# Redesigning an antibody Fv against a GTA-gp10 family protein

The target is a GTA-gp10 family protein from Dethiosulfovibrionaceae: MEIKLNGKEYAVRYPINSIRLLERQLGRSVFGIFKDIETGNVSFDLMVSVIWAGIIHSNHALTVEAVSQWLEAVHNIAEVFAGCAREFSEACTSRLGVSDKESEPEKN

The starting Fv, with each chain numbered sequentially: VH: EVQLVESGGGLVQPGGSLRLSCAASGLKFRYFATSWVRQAPGKGLEWVSVFYDEDNINNADSVKGRFTISRDNSKNTLYLQMNSLRAEDTAVYYCARHRGLFRSDVWGQGTTVTVSS VL: DIQMTQSPSSLSASVGDRVTITCRASQSSYTAVNWYQQKPGKAPKLLIYATSYLGSGVPSRFSGSGSGTDFTLTISSLQPEDFAIYYCQEYNFFNATITFGPGTKVDIK

Predicted complex (target, then binder):
């Protein structure tokens, strides 16, 4: 899926390196971050950091501060975050062995 | 495939107790918020209780002090201990898994609790 | 608990009709709405979450929109399997509370 920030469209993805950068940004393990998203314990710092981590794969020079500034122009930050949170949750469940998609008939 | 299966419903007198269970397959409860949601005959959905983790449990006001939610992650099973049951607790009780933003994307088929004399 | 409202409480429609159901949430700004379908004797099924995102495996004829306190579920071309009760559910992004609307029944005409 894509989100639009600062006039540009970004594909939202969470490869392992983006998850690692997210952990360093928040000073917390991915399990703790995942649990907070899944249980609705979202702070602004967590929200901005998850959005940032979702797009950093396309430009590793992006900063949390820049993303924070760009979000000031967004009419509904909650919708932008919801999209990122969905992609993050899917990435975590598949990579951490918590996925419920093993029953699909795809080749993996 | 993903399934939630509730059990433990039945007929009970007012003031009685029941313990509901919800066993999961194809997913691990450990990583998710999980809830009980009930539906009285001919009525809408009512949230009852949610288990986040041992330090974060929330109950609807209508059941506080009477119902206790718990979860055994090693057995992949969610429980609802219902005490001091009343006629208004008569409902189908559903188990649900939440996947972020409180979207309940997996539901059981429900277990029926009937509280009557 | 805070009550949501849904309108209409029931409607009758034919296969192929465009159906619109509205939901009024209890508060604005940080609220998003999830939508569920429930058929008689069955558990609810997630259709729409966070106002406008389709649940897994949900047909594209379902769509959601809204902001503030007013939210809409739309079925662009009603199918035989869509006759059910539809519930909205309020979710506040920074609040762990869960509230369901009273439901809207969609019947065959």
């Amino acid at each position: 899926m894509e989100i639009k920030l600062n006039g540009k469209e970004y594909a939202v993805r969470y490869p392992i390196n983006s998850i690692r950068l997210l952990e360093r940004q928040l000073g917390r393990s991915v399990f703790g971050i995942f649990k907070d998203i899944e249980t609705g314990n979202v702070s602004f710092d967590l929200m901005v950091s998850v959005i940032w981590a979702g797009i950093i794969h396309s430009n590793h020079a992006l900063t949390v501060e820049a993303v924070s500034q760009w979000l000031e122009a967004v009419h509904n930050i909650a919708e932008v975050f919801a999209g990122c949170a969905r992609e993050f949750s899917e990435a975590c469940t598949s990579r951490l062995g918590v996925s419920d998609k093993e029953s699909e008939p795809e080749k993996n | 495939e993903v399934q939630l299966v509730e059990s433990g419903g039945g007929l009970v007198q007012p003031g009685g107790s029941l313990r509901l269970s919800c066993a999961a397959s194809g997913l691990k409860f450990r990583y998710f918020a999980t809830s009980w949601v009930r539906q009285a005959p001919g009525k809408g959905l009512e949230w009852v209780s949610v288990f986040y983790d041992e330090d974060n449990i929330n109950n609807a006001d209508s059941v506080k002090g009477r119902f206790t939610i718990s979860r055994d992650n090693s057995k992949n099973t969610l429980y609802l201990q219902m005490n001091s049951l009343r006629a208004e607790d008569t409902a189908v009780y559903y188990c649900a898994r939440h996947r972020g933003l409180f979207r309940s994307d997996v539901w059981g088929q429900g277990t029926t609790v009937t509280v009557s004399s | 608990d805070i009550q949501m409202t849904q309108s209409p409480s029931s409607l009758s429609a034919s296969v192929g009709d465009r159906v619109t159901i509205t939901c009024r949430a209890s508060q604005s700004s940080y609220t998003a709405v999830n939508w569920y379908q429930q058929k008689p004797g069955k558990a609810p099924k997630l259709l729409i979450y966070a106002t406008s995102y389709l649940g897994s495996g949900v047909p594209s004829r379902f769509s959601g929109s809204g902001s503030g306190t007013d939210f809409t579920l739309t079925i662009s071309s009603l199918q035989p399997e869509d006759f059910a009760i539809y519930y909205c559910q309020e979710y506040n992004f920074f609040n762990a509370t869960i509230t369901f609307g009273p439901g809207t029944k969609v019947d065959i005409k």

All structures and binding outcomes here are computed predictions, with no affinity measurements behind them.

## 1. H:Y31L, H:L101T, L:Y53G, L:Y91R

Changing the heavy chain with H:Y31L and H:L101T, and the light chain with L:Y53G and L:Y91R, greatly reduces predicted binding. Originally H:Y31, H:L101 and L:Y53 rest against target V98, A82 and G83 respectively (target residues carry no prefix), while L:Y91 grazes G40. The mutant cannot be placed reliably, so lost packing is only a possible cause.

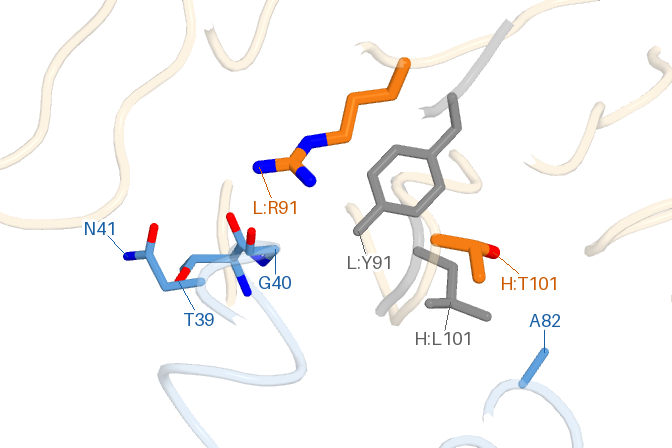
H:L101T and L:Y91R overlaid on the earlier pose near T39, G40 and A82, with old side chains gray, new ones orange and target residues blue. The close-ups each come from a single predicted structure, whose polar contacts are dashed; some don't hold up in repeat predictions, and the text doesn't count them.

## 2. H:Y52E, H:G100A, H:F102H, L:Y49R

With H:Y52E, H:G100A, H:F102H and L:Y49R, predicted binding falls sharply. The three original heavy-chain residues face E38–G40, and framework L:Y49 both packs against R86 and hydrogen-bonds to it. No dependable pose emerges, though an arginine facing R86 could plausibly be repelled.

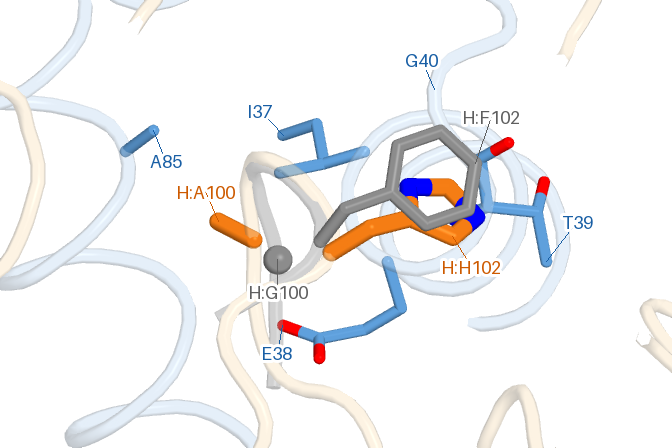
H:G100A and H:F102H overlaid on the earlier pose beside I37–G40 and A85.

## 3. H:R99K, L:T51V, L:F93Y

H:R99K, L:T51V and L:F93Y together leave predicted binding much reduced. In the starting design, H:R99 in CDR-H3 forms salt bridges with E90 and D100, L:F93 in CDR-L3 meets hydrophobic V42 and F81, and L:T51 makes no lasting contact. The changes are conservative, and the mutant's placement is too uncertain to show which one matters.

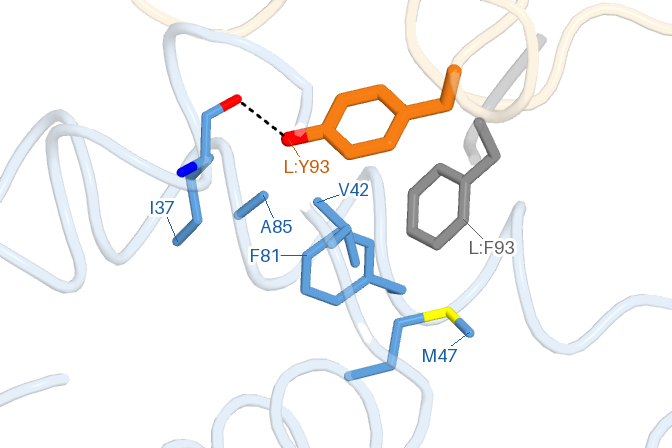
L:F93Y with target I37, V42, M47, F81 and A85.

## 4. H:Y31F, L:A32L, L:Y53R

For H:Y31F, L:A32L and L:Y53R, predicted binding is reduced. H:F31 keeps the contact with V98, and L:L32 reaches A82, which alanine does not. L:R53, however, trades packing against G83 for a positive charge close to R86. That repulsion is the likeliest liability, although it is not tested separately.

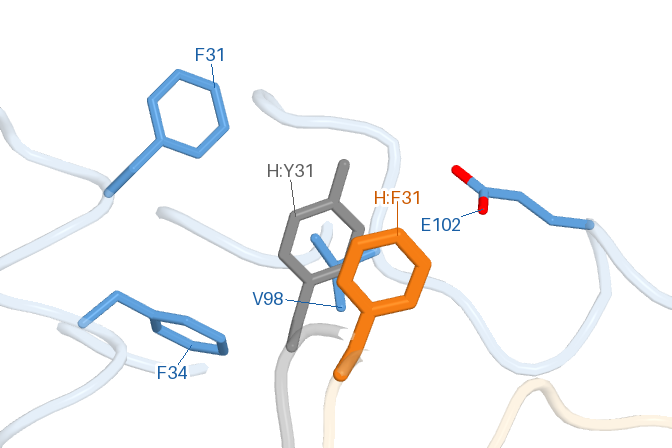
H:Y31F with target F31, F34, V98 and E102.

## 5. L:A32L

On its own, L:A32L greatly improves predicted binding, and this mutant becomes the working design. The CDR-L1 alanine has no steady partner, whereas leucine reaches A78 on a target helix, probably filling space over that small side chain. The pose shifts as well: H:R99 gains a salt bridge to E38 and a hydrogen bond to S89, and H:D53 settles against K35. The previous mutant's loss therefore seems to come from its other changes.

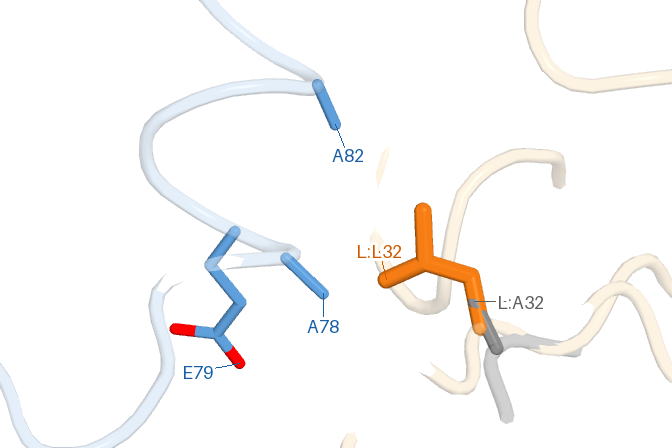
L:A32L beside target A78, E79 and A82.

## 6. L:F94L

L:F94L leaves predicted binding essentially unchanged and is not kept. Leucine at this CDR-L3 position holds V42 and F44 but gives up S43, with a few contacts exchanged elsewhere. A hydrophobic side chain apparently serves here without needing a ring.

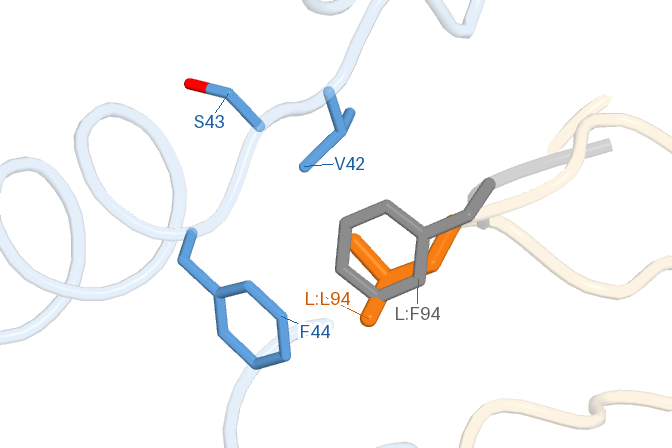
L:F94L beside target V42, S43 and F44.

## 7. H:G26R, H:Y31R, H:L101S, L:Y53M

Combining H:G26R, H:Y31R, H:L101S and L:Y53M strongly reduces predicted binding. In the working design H:G26 makes a backbone hydrogen bond with K101, H:Y31 lies against F31, F34 and V98, H:L101 against A82, and L:Y53 against R86. Polar replacements at H:31 and H:101 may suit their nonpolar partners poorly, but there is no trustworthy pose to check.

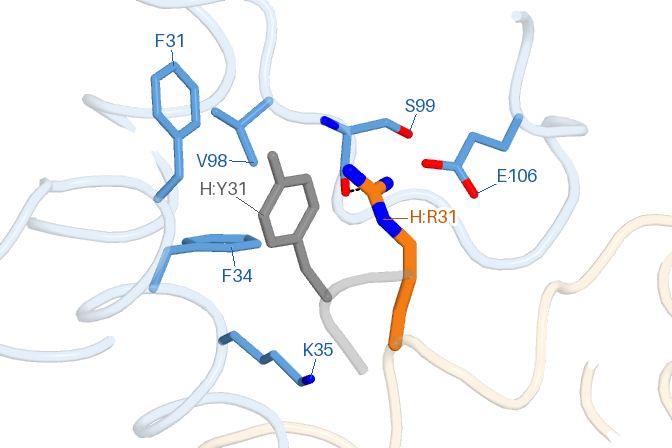
H:Y31R with target F31, F34, K35 and V98.

## 8. L:Y49S

The single change L:Y49S causes a large reduction in predicted binding. Tyrosine offers R86 both a hydrogen bond and a broad ring to lie against, while serine hardly reaches it. Heavy-chain contacts also rearrange, but the simplest reading is that this framework tyrosine anchors the interface.

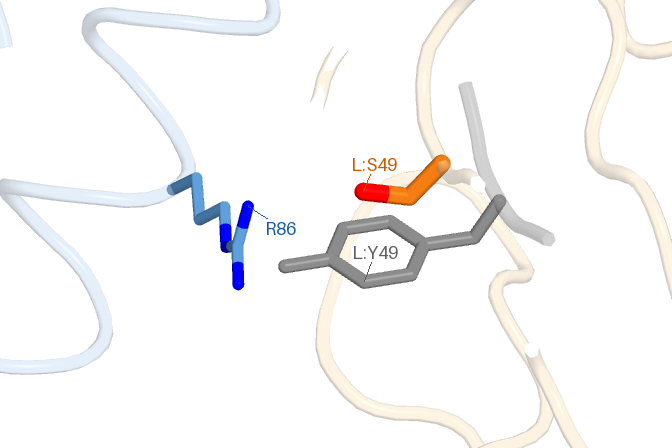
L:Y49S beside target R86.

## 9. H:L27K, H:Y31S, L:F94M

The mutant carrying H:L27K, H:Y31S and L:F94M has much reduced predicted binding. H:K27 makes firmer contact with D100, but H:S31 loses F31, F34 and V98, and L:M94 retains only F44. The pose moves, breaking the backbone bond between H:G26 and K101. Uncovering the hydrophobic patch opposite H:31 probably contributes.

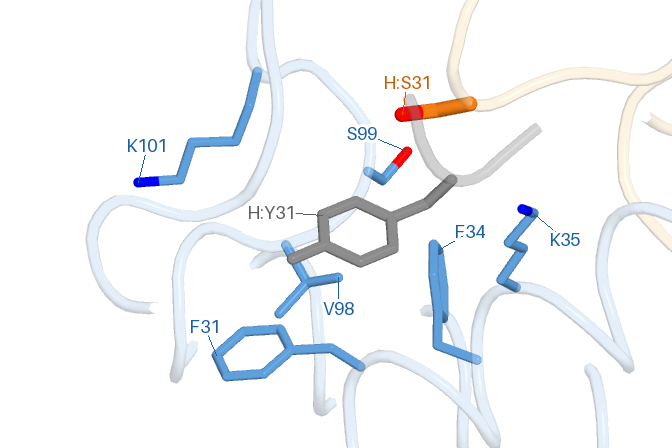
H:Y31S with target F31, F34, V98 and K101.

## 10. H:G26D, H:R99Q, H:L101V, L:L32Q

After H:G26D, H:R99Q, H:L101V and L:L32Q, predicted binding drops steeply. Glutamine cannot reproduce the salt bridge from H:R99 to E38, and it is a polar substitute for the leucine on A78. The contacts of H:G26 with K101 and H:L101 with A82 are also at risk. Without a credible pose, these explanations remain conjecture.

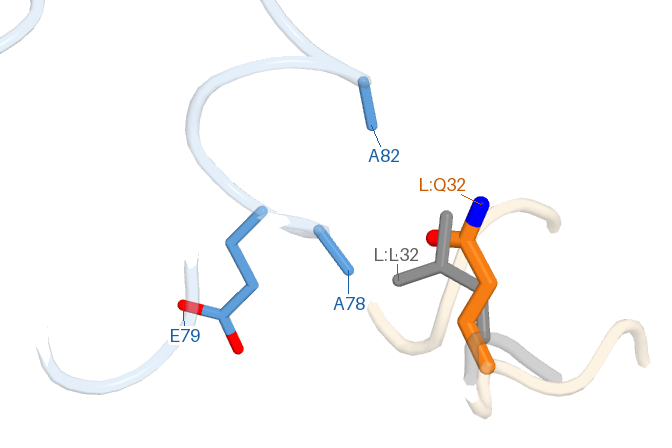
L:L32Q overlaid on the earlier pose near A78, E79 and A82.

## 11. L:Y49S, L:Y91F, L:F93Y

The light-chain trio L:Y49S, L:Y91F and L:F93Y greatly reduces predicted binding. In a shifted pose, L:Y93 adds V42 and M47 to its contacts, L:F91 loses a glancing touch on G40, and the salt bridge from H:D53 to K35 breaks. This time L:S49 does hydrogen-bond to R86, but it still lacks the packing, which suggests that the tyrosine ring itself matters.

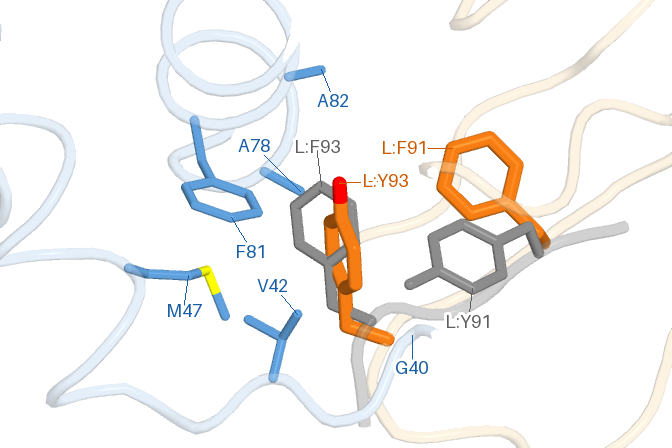
L:F93Y and L:Y91F with target G40, V42, M47, A78 and F81.

## 12. H:D53R, L:Y30S, L:Y53L

H:D53R, L:Y30S and L:Y53L bring a severe reduction in predicted binding. Reversing the charge at H:53 in CDR-H2 removes the salt bridge to K35. L:S30 no longer covers F44 and I77, L:L53 only brushes A82 and R86, and the pose shifts. Each change gives up an interaction, so the blame cannot be assigned to one.

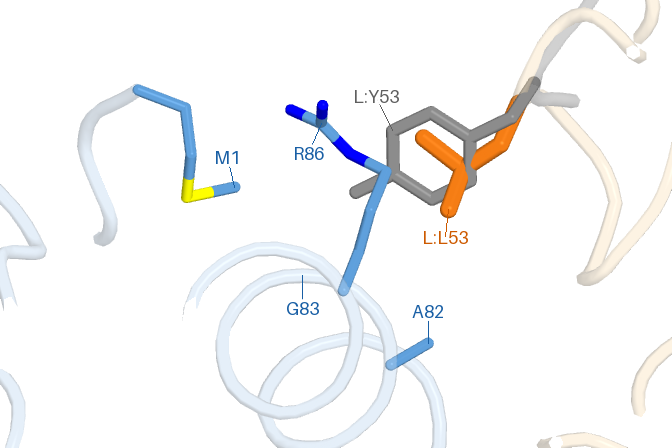
L:Y53L with target M1, A82, G83 and R86.

## 13. H:G26L, H:F102I, L:Y53H, L:F93S

Introducing H:G26L, H:F102I, L:Y53H and L:F93S reduces predicted binding heavily. Serine is probably too small and polar to replace L:F93 against A78 and F81. The K101 bond of H:G26 and the R86 packing of L:Y53 may suffer too, whereas H:F102 has only a faint T39 contact to lose. The modelled complex is too uncertain to confirm any of this.

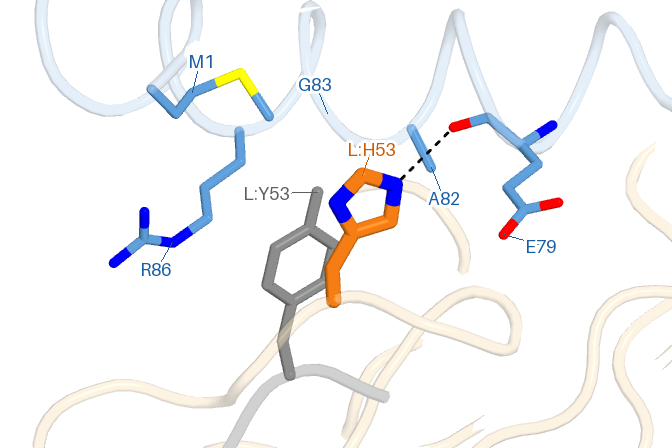
L:Y53H with target E79, A82, G83 and R86.

## 14. H:K28R, H:G100S, H:F102G

With H:K28R, H:G100S and H:F102G, predicted binding is improved, and all three enter the working design. H:S100 in CDR-H3 preserves glycine's backbone hydrogen bond to E38 and adds packing against I37 and E38. The other two changes give up only marginal contacts, with G97 and T39. Elsewhere L:L32 gains A82, while H:D53 loses its packing against K35. The serine's closer fit is an attractive explanation, though no mutant isolates it.

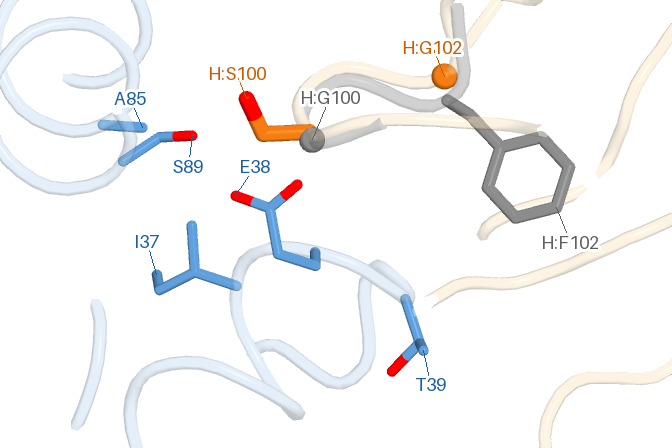
H:G100S and H:F102G with target I37, E38, T39, A85 and S89.

## 15. H:G26L, H:L27E, H:D53S

Together, H:G26L, H:L27E and H:D53S reduce predicted binding. The two CDR-H1 positions have little contact with the target before or after. The clearest difference is that H:S53 cannot form the salt bridge to K35, which again points to a preference for an acid there.

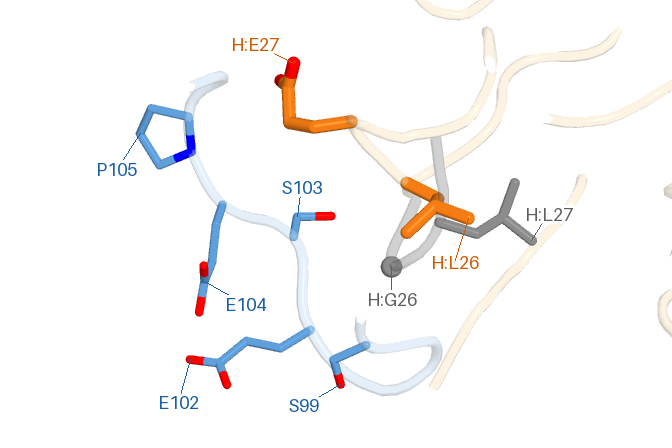
H:G26L and H:L27E near S99 and E102–P105, with the old binder overlaid on the new pose.

## 16. H:G26E, L:Y49R, L:F93Y

For H:G26E, L:Y49R and L:F93Y, predicted binding is sharply reduced. No reliable pose is found, but the old contacts suggest two charge conflicts: glutamate near D100, and arginine replacing the tyrosine on R86. L:Y93 would also bring a hydroxyl to the nonpolar cluster of V42, M47, A78 and F81.

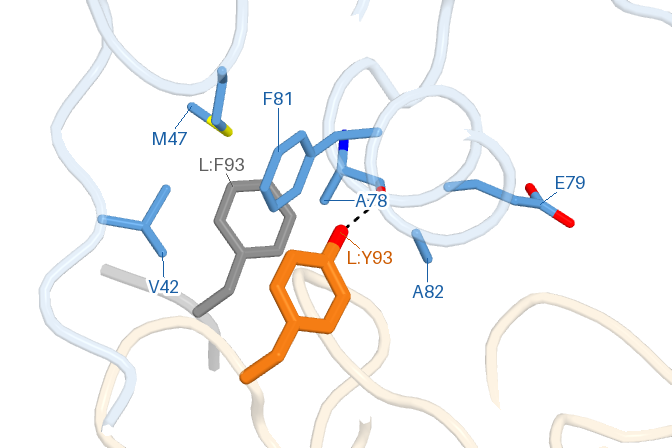
L:F93Y with target V42, M47, A78 and F81.

## 17. H:Y31L, H:A33S, L:S29V, L:F93I

The combination H:Y31L, H:A33S, L:S29V and L:F93I improves predicted binding and is carried forward. H:L31 keeps F34 and exchanges F31 and V98 for K35, while L:I93 keeps A78 and F81 but releases V42 and M47. H:S33 only skims T39, and H:Y52 loses its packing there. The clearest gain is a backbone-to-backbone hydrogen bond from L:V29 to A78, perhaps reflecting a better-seated CDR-L1. With several contacts lost, the structure explains the improvement only partly.

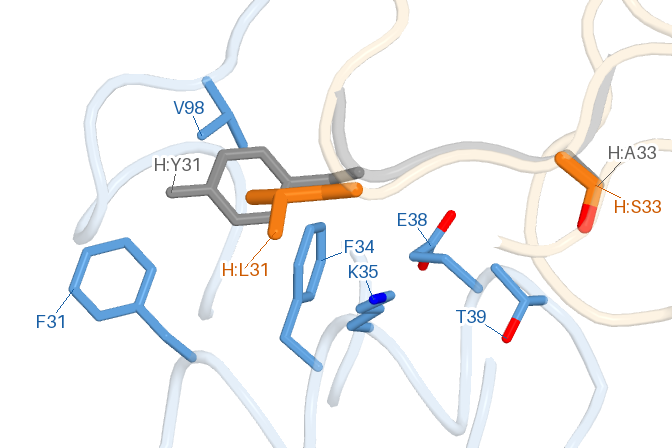
H:Y31L and H:A33S with target F31, F34, K35, E38, T39 and V98.

## The resulting design and the target's preferences

Mutant 17 is the best design overall, with a confidently modelled interface and predicted binding greatly improved over the start. It carries H:K28R, H:Y31L, H:A33S, H:G100S, H:F102G, L:S29V, L:A32L and L:F93I.

Its sequence is: VH: EVQLVESGGGLVQPGGSLRLSCAASGLRFRLFSTSWVRQAPGKGLEWVSVFYDEDNINNADSVKGRFTISRDNSKNTLYLQMNSLRAEDTAVYYCARHRSLGRSDVWGQGTTVTVSS VL: DIQMTQSPSSLSASVGDRVTITCRASQSVYTLVNWYQQKPGKAPKLLIYATSYLGSGVPSRFSGSGSGTDFTLTISSLQPEDFAIYYCQEYNIFNATITFGPGTKVDIK

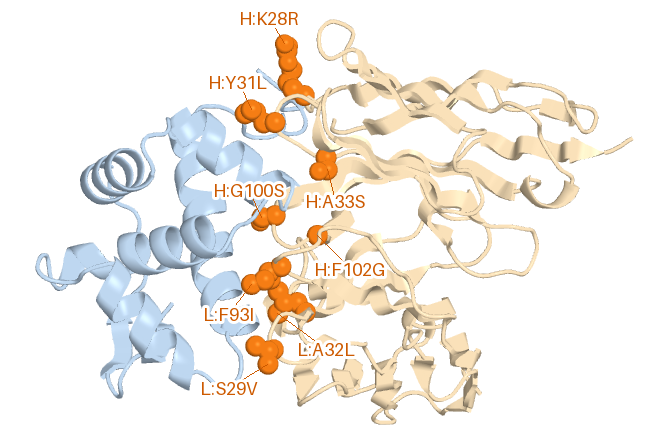
The final complex, with the target pale blue, the binder pale orange and side chains that differ from the start as orange spheres.

The predictions favor hydrophobic coverage of the helical face from A78 to A85. Leucine at L:32 has the firmest evidence, and L:I93 and H:L101 cover the rest of that face. At R86 they favor tyrosine at L:49, which supplies both packing and a hydrogen bond, and probably a second tyrosine at L:53. Around F44, the model uses L:Y30 and a hydrophobic residue at L:94, where phenylalanine and leucine perform about equally.

Along F34–E38, the favored arrangement is a sizeable hydrophobic side chain at H:31, aspartate at H:53 for K35, a small serine at H:100 against I37 and E38, and arginine at H:99 linking E38 with S89 and T93. H:R97 pairs with D100, and backbone bonds from H:G26 and L:V29 complete the interface. These preferences are more tentative, since they rest on combined changes or on modelled contacts alone.

The predictions argue most directly against shrinking L:Y49 to serine. They also disfavor positive charges facing R86 or K35, loss of the salt bridges to K35 and E38, and small polar or charged replacements on the hydrophobic patches.